User: How can a nanobody grip a surface that mixes acidic side chains, which are costly to pull out of water, with greasy and aromatic ones that need close cover? The target is a DUF2513 domain-containing protein from Gammaproteobacteria.

Target sequence: MKEYESVEKILHDFSQLEKNNIFPFLREEFGTINTAYLLYQAIDQGVDIYAYLVNGKSIIEFDVSNTDNSISKNEIITVEEYAKTIQGKGKAKLVARNNLNALLKKAITQ

Starting nanobody: QVQLVESGGGLVQAEGSLRLSCLVSGDIFSLGILGWYRQAPGKQREFVARISSGGTTKYADSVRGRFTISKDNSKKTLYLQMGSLQPEDTAVYYCRLLGAFDYWGQGTQVTVSS

Predicted complex (target, then binder):
């Protein structure tokens, strides 16, 4: 039924999900949020999985239910812990390091 | 080239056990969420179990308590230990790496006889 949703509608729906569900959850977990940037998203059966870089220090991964937008926390790790996993050679690791560094740079401007 | 290769499937009696393996080629094993999915004849593929990069596990209700997902980072291998198998567990089992990337294996057949 939603085969050809516009890009504009997709971006709007995600913005509403962030405003109404994700950011309140992040505030509950971290208190004051100075920055929160999407690190990655994965689509799974019945849920979407998100990871956010929070306050330039923490990465939180969680599931969001496609049925009711309820959120289930998976884990919180430090940027340092995540950075260790993406060291080494390979295009995928290089892309991951570049993405993390770009988001950290944005977080520093706060 | 990234490839996910499942192995360890086969025929097993009800109440038996089986361990599936998924070898991940390429330098991406540590980057993502790893999971097992299954597709029984005539049914849609369904989630079985998932393990995050940090080791947090999640399971479908139908397998909780019977199946254990784990990984060995040094061998770049994801595992599914399946216990107390029932005929309803008969399916093709697929390995998946998801997160920033989304890759699927070719599948391995598990058949549980009564």
């Amino acid at each position: 039924m939603k085969e050809y949703e516009s890009v504009e509608k997709i971006l709007h729906d995600f913005s509403q999900l962030e405003k109404n569900n994700i950011f309140p959850f992040l505030r509950e977990e971290f208190g004051t949020i100075n920055t929160a940037y999407l690190l990655y998203q994965a689509i799974d059966q019945g849920v979407d999985i998100y990871a956010y870089l929070v306050n330039g220090k923490s990465i939180i991964e969680f599931d969001v239910s496609n049925t009711d937008n309820s959120i289930s926390k998976n884990e919180i790790i430090t940027v340092e812990e995540y950075a260790k996993t993406i060291q080494g050679k390979g295009k995928a690791k290089l892309v991951a390091r570049n993405n993390l560094n770009a988001l950290l740079k944005k977080a520093i401007t706060q | 080239q990234v490839q996910l290769v499942e192995s360890g499937g086969g025929l097993v009696q009800a109440e038996g056990s089986l361990r599936l393996s998924c070898l991940v080629s390429g330098d991406i094993f540590s980057l993502g969420i790893l999971g097992w999915y299954r597709q029984a004849p005539g049914k849609q593929r369904e989630f079985v179990a998932r393990i995050s990069s940090g080791g947090t596990t999640k399971y479908a209700d139908s397998v909780r308590g019977r199946f254990t997902i784990s990984k060995d980072n040094s061998k770049k291998t994801l595992y599914l230990q399946m216990g107390s198998l029932q005929p309803e567990d008969t399916a093709v089992y697929y390995c998946r790496l998801l997160g920033a990337f989304d890759y699927w294996g070719q599948g391995t057949q598990v058949t549980v006889s009564s």

Advisor: It has to suit both chemistries. The target's strands present Asp44, Glu61, Asp63 and Glu75 along with Tyr40, Ala42 and Ile49, while the helical part offers Ile86, Ala92 and Lys93. All structures and outcomes here come from a structural model, so they are plausible predictions that remain untested. Numbering is sequential along each chain and follows no antibody scheme.

User: What does p.Ala100Trp do? The binder's Ala100, in CDR3, only grazes target Tyr40.

Advisor: Predicted binding is stronger, and this mutant becomes the current lead. Trp100 lies against target Leu39, Tyr40, Ala96 and Asn99 and hydrogen-bonds to Tyr82. The broad indole probably covers surface that a methyl group cannot reach. Binder Ser52 also gains contact with target Glu75.

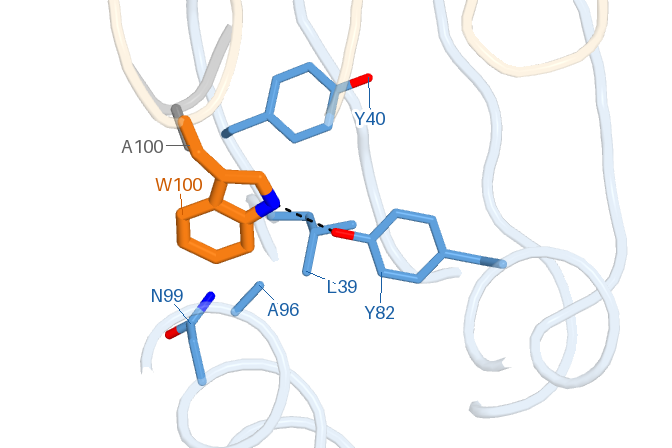
The p.Ala100Trp site, with the old side chain in gray, the new one in orange, and target Leu39, Tyr40, Tyr82, Ala96 and Asn99 in blue. Only one of the repeated predictions is pictured each time, with dashes for its possible hydrogen bonds; the text follows the consensus of the predictions, so the two can differ.

User: In CDR1, Leu31 rests on target Ile86, Ala92 and Lys93. How does p.Leu31Tyr fare?

Advisor: It ranks far worse than the current lead. Tyr31 sits against target Lys84 and Thr85 instead, and binder Ser30 loses its hold on Thr85, although Ser53 gains a hydrogen bond to target Glu75. The rigid ring seems not to fit the nonpolar spot that leucine occupies.

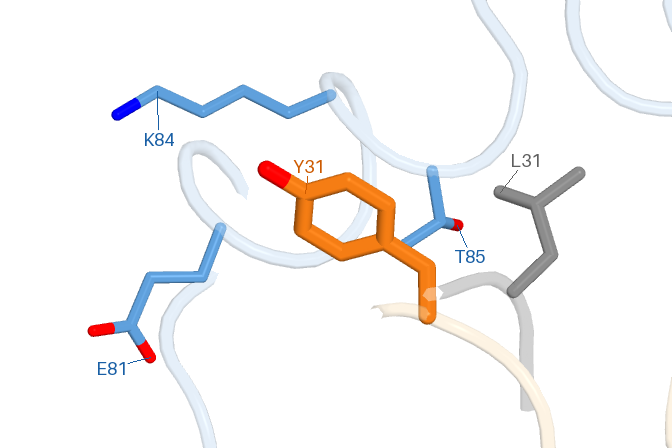
The p.Leu31Tyr site near target Glu81, Lys84 and Thr85, with the old binder superimposed on the new pose.

User: Gly54 in CDR2 hydrogen-bonds to target Glu75 through its backbone. What happens with p.Gly54Leu?

Advisor: Computed binding goes down. Leu54 reaches target Ile77, but the backbone bond disappears, as does binder Ser52's packing against Glu75. A side chain here may disturb the loop shape that holds the glutamate.

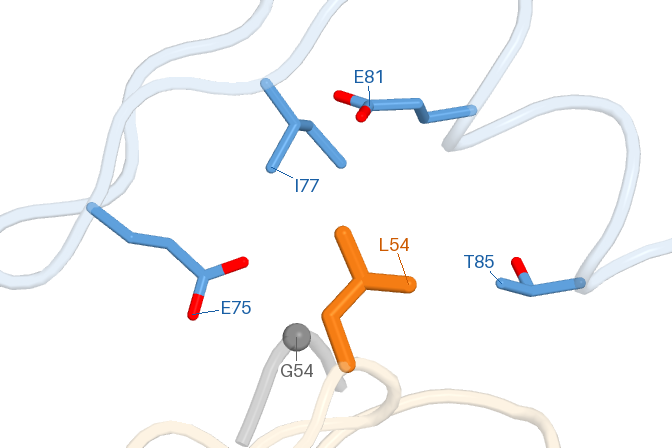
Position 54 in p.Gly54Leu, beside target Glu75, Ile77, Glu81 and Thr85.

User: Arg50, also in CDR2, forms salt bridges with target Asp44 and Asp63 and lies against Ile49. What about p.Arg50His?

Advisor: The calculation strongly disfavors it. His50 manages a hydrogen bond to Asp44, without the salt bridges or the Ile49 contact. Histidine is shorter and mostly neutral, so it probably compensates poorly for the acidic groups gathered here.

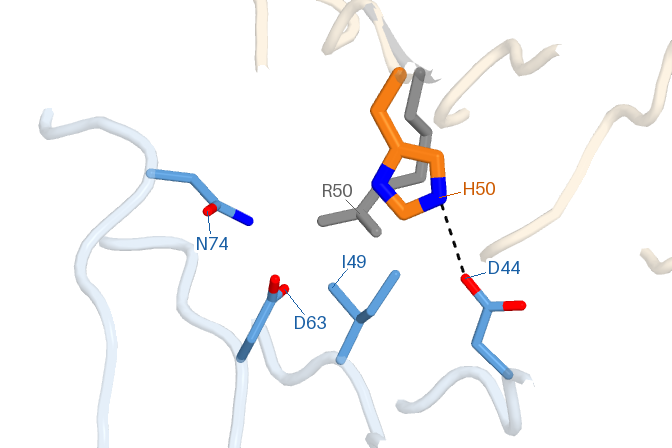
The p.Arg50His replacement among target Asp44, Ile49, Asp63 and Asn74.

User: And p.Arg50Tyr, replacing the same arginine between the target's two aspartates?

Advisor: This mutant is much less likely to bind, by the model. No reliable pose emerges, so its contacts cannot be described. Tyrosine supplies bulk and a hydroxyl but no positive charge, which is plausibly what the aspartates need.

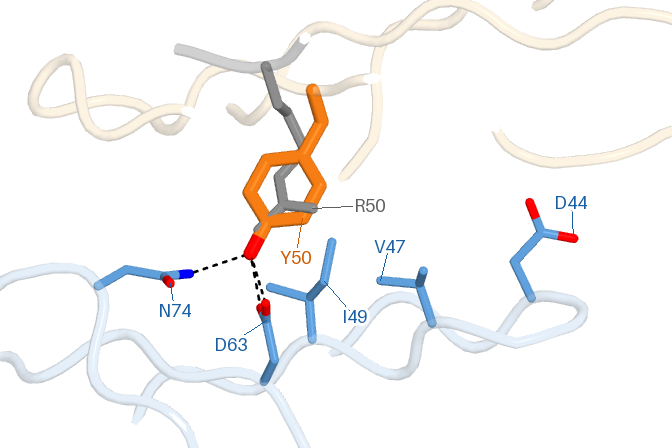
The p.Arg50Tyr site, drawn with target Asp44, Val47, Ile49, Asp63 and Asn74.

User: The binder's Ser52 touches target Glu75 and hydrogen-bonds to it. What does p.Ser52Thr change?

Advisor: Predicted binding is weaker. Thr52 keeps both interactions, so the contacts do not explain the drop. The extra methyl might be awkward in a tight part of CDR2, but that is conjecture.

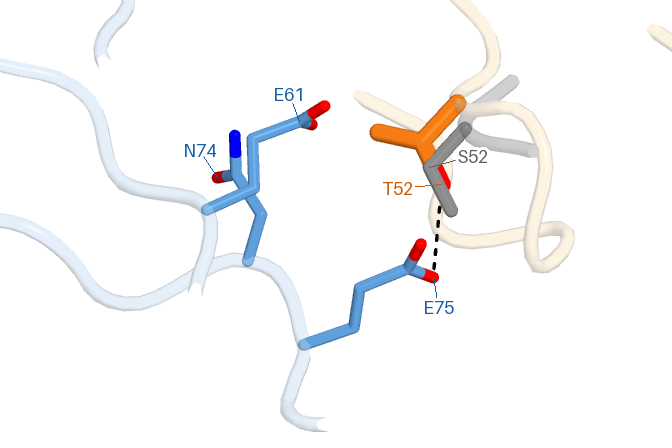
Target Glu61, Asn74 and Glu75 around the p.Ser52Thr replacement.

User: Back at Leu31, which covers target Ile86, Ala92 and Lys93, what comes of p.Leu31Gly?

Advisor: It ranks worse, though the drop is smaller than with tyrosine. Gly31 merely brushes target Thr85, and binder Ser30 again loses its contacts there, while Ser53 again bonds to target Glu75. Both replacements abandon the nonpolar patch, suggesting that leucine's fit helps seat CDR1.

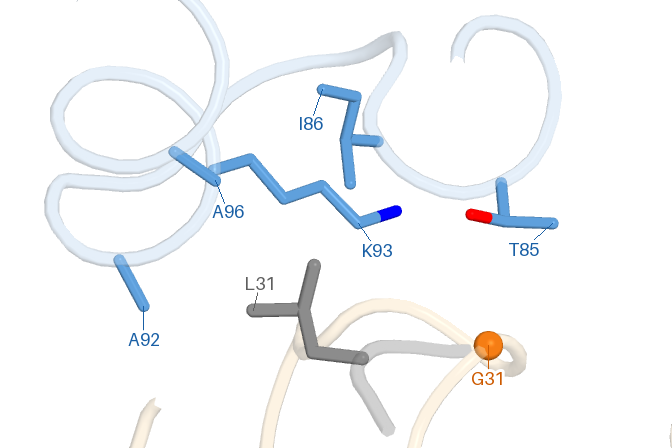
The p.Leu31Gly site with target Thr85, Ile86, Ala92, Lys93 and Ala96.

User: Ile33 in CDR1 sits against target Ile49 and Glu61. How does p.Ile33Arg compare?

Advisor: Computed binding falls sharply. Arg33 keeps the Ile49 contact and forms salt bridges with target Glu61 and Asp63, but binder Arg50 comes away from Ile49, Ser52 stops packing against Glu75, and Trp100 leaves Leu39. The new arginine may crowd a region where binder Arg50 and Lys58 already pair with Asp63.

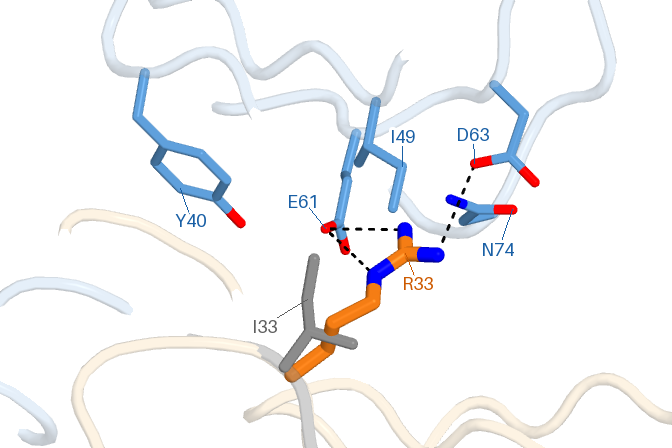
The p.Ile33Arg replacement near target Tyr40, Ile49, Glu61, Asp63 and Asn74.

User: The current lead's Trp100 contacts target Leu39, Tyr40, Tyr82, Ala96 and Asn99. What is the effect of p.Trp100Val?

Advisor: The mutant is less likely to bind, by the model. Val100 touches only Tyr40. Since alanine also trails tryptophan, being nonpolar seems insufficient here, and the side chain probably needs the size to reach from strand to helix.

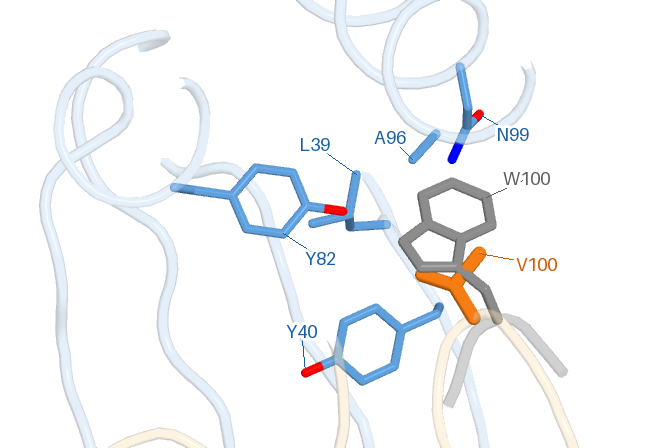
Position 100 in p.Trp100Val, facing target Leu39, Tyr40, Tyr82, Ala96 and Asn99.

User: What about p.Gly54Asn, at the glycine whose backbone bonds to target Glu75?

Advisor: It is disfavored by the calculation. Like leucine, Asn54 meets target Ile77 and gives up the backbone bond. A polar and a nonpolar replacement behave alike, which points to glycine's small size or backbone freedom as the useful property.

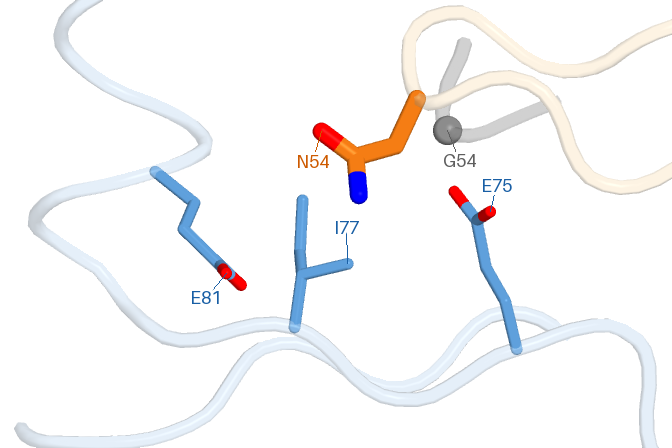
The p.Gly54Asn replacement alongside target Glu75, Ile77 and Glu81.

User: Leu98 in CDR3 rests against target Ala42. How does p.Leu98Lys turn out?

Advisor: Predicted binding is much weaker, even though Lys98 still touches Ala42 and forms a salt bridge with target Asp44. That aspartate already has binder Tyr37, Arg50 and Arg96 around it in the starting design. Another charge may gain too little to repay its removal from water.

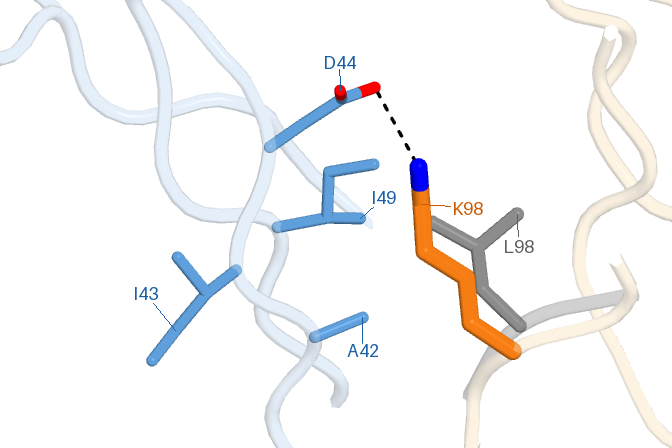
The p.Leu98Lys site with target Ala42, Ile43, Asp44 and Ile49.

User: Ser53 in CDR2 makes only glancing contact with target Glu75 and Thr85. What does p.Ser53Pro do?

Advisor: It ranks better and becomes the current lead, carrying Trp100 with it. Pro53 only skims target Tyr40, Glu61, Glu75 and Thr85, so direct contacts hardly explain the gain. Proline restricts the backbone and may steady the loop in a suitable shape.

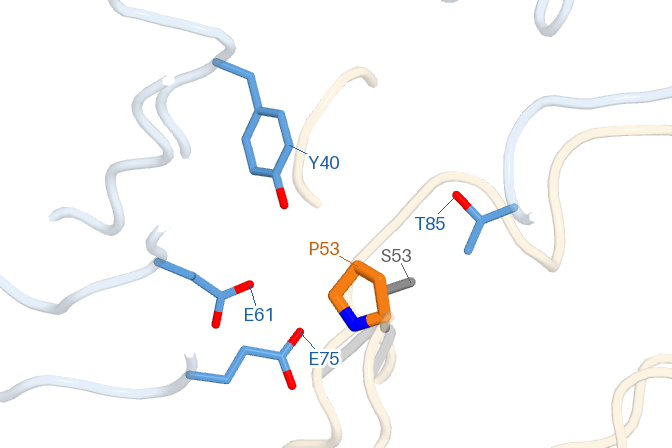
Target Tyr40, Glu61, Glu75 and Thr85 around the p.Ser53Pro replacement.

User: In this lead, Arg50 still bridges target Asp44 and Asp63 and touches Ile49. What happens with p.Arg50Ser?

Advisor: Computed binding drops steeply, and the model finds no dependable pose. Serine is short and uncharged. Together with histidine and tyrosine, it suggests that hydrogen-bonding ability alone cannot stand in for a long, positive side chain.

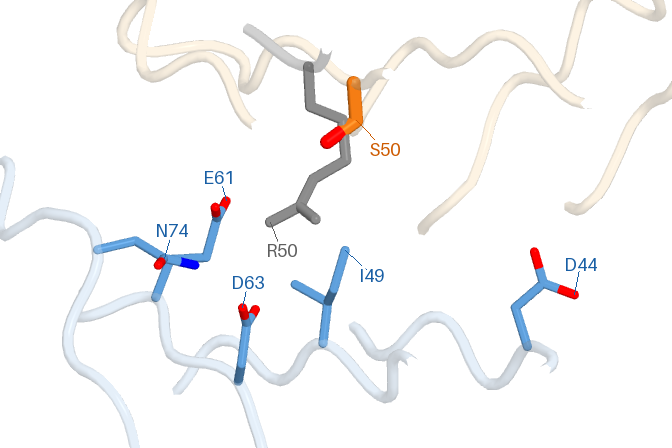
The p.Arg50Ser site, shown with target Asp44, Ile49, Glu61, Asp63 and Asn74.

User: Ser52 now hydrogen-bonds to target Glu61 while lying against Glu75. How does p.Ser52Arg fare?

Advisor: It ranks far worse. Arg52 forms salt bridges with target Glu61 and Asp63, hydrogen-bonds to Asn74 and still touches Glu75, while binder Leu98 loses contact with target Asp44. Those contacts look attractive and do not account for the result. Because threonine also ranks below serine, limited room is a reasonable guess, perhaps compounded here by crowded positive charges.

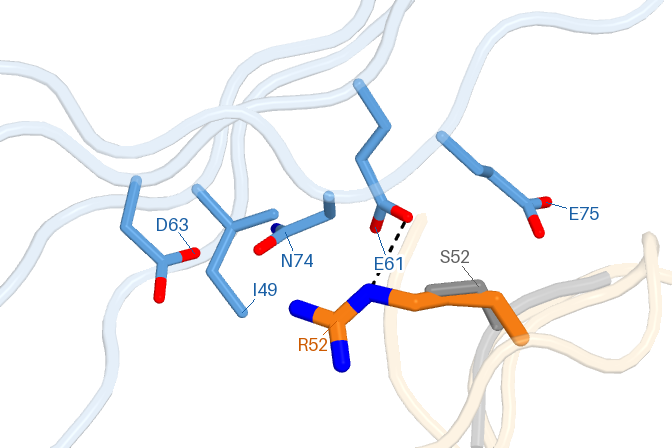
The p.Ser52Arg replacement amid target Ile49, Glu61, Asp63, Asn74 and Glu75.

User: Thr56 in CDR2 lies against target Glu75, hydrogen-bonding through both backbone and side chain. What about p.Thr56Gly?

Advisor: The calculation favors it, so Gly56 joins Pro53 and Trp100 in the current lead. Gly56 retains the backbone bond to Glu75, and binder Gly55 adds another. Elsewhere, binder Asp27 gains a backbone hydrogen bond to target Lys93, while Trp100 loses target Leu39 and Tyr82. Glycine may let the loop curl around the carboxylate, outweighing the lost side-chain contacts.

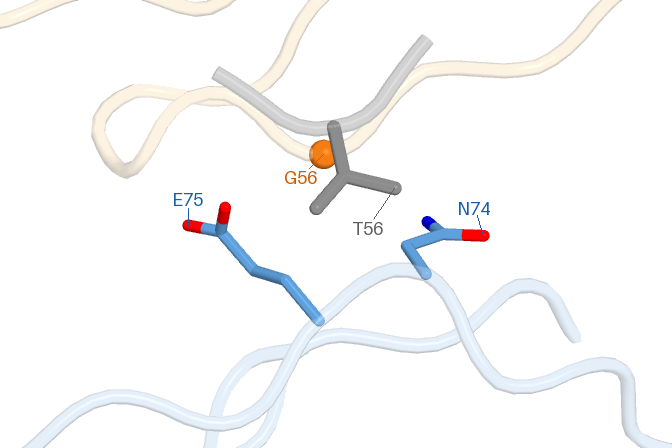
Position 56 in p.Thr56Gly, next to target Asn74 and Glu75.

User: What does p.Arg50Lys do, given the arginine's salt bridges to target Asp44 and Asp63 and its contact with Ile49?

Advisor: Predicted binding is about the same, and the current lead keeps arginine. Lys50 bridges only to Asp63. Binder Phe47 loses its backbone bond to target Gln45, and Leu98 comes off target Ala42 and Asp44. Lysine nonetheless holds level where histidine, tyrosine and serine fall far behind, implying that a positive charge on a long arm matters more than the exact contacts.

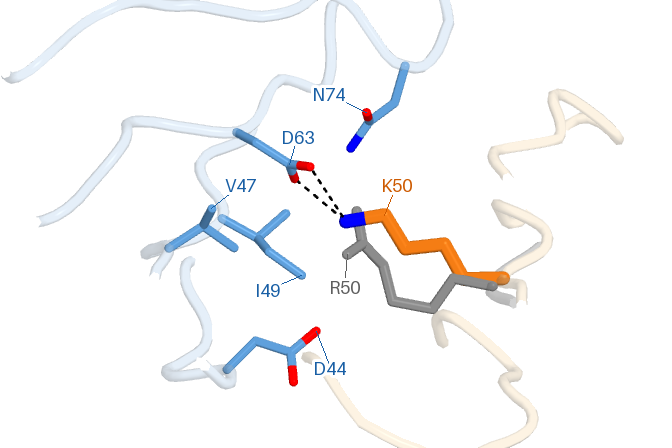
The p.Arg50Lys replacement with target Asp44, Val47, Ile49, Asp63 and Asn74.

User: Which design comes out best overall?

Advisor: The nanobody carrying p.Ser53Pro+p.Thr56Gly+p.Ala100Trp ranks far better than the start, and its interface is predicted with confidence.

Final nanobody: QVQLVESGGGLVQAEGSLRLSCLVSGDIFSLGILGWYRQAPGKQREFVARISPGGGTKYADSVRGRFTISKDNSKKTLYLQMGSLQPEDTAVYYCRLLGWFDYWGQGTQVTVSS

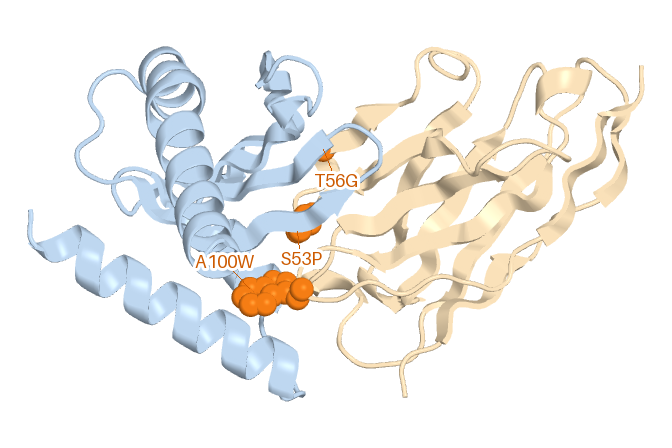
The whole final complex, with the target in pale blue, the binder in pale orange and the side chains that differ from the start as orange spheres.

User: So what does this target want from a binder?

Advisor: The predictions favor a long, positive side chain, arginine or lysine, at binder position 50, facing the target's aspartates. Binder Tyr37 and Arg96 also hold target Asp44, and Lys58 pairs with Asp63, though their contributions are not tested by replacement.

Around target Glu75, the model prefers a compact CDR2 that bonds through its backbone, with serine at 52, proline at 53 and glycines at 54 to 56. For nonpolar cover, it favors binder Leu31 on target Ile86 and Ala92, Ile33 on Ile49, Leu98 on Ala42, and the large ring of Trp100 across Tyr40, Ala96 and Asn99.

The calculations argue against removing the charge at binder position 50, enlarging 52 or 54, shrinking 100, or putting tyrosine or glycine at 31. They also disfavor extra positive residues at 33, 52 and 98: each makes new salt bridges to this acidic surface, yet predicted binding is much weaker.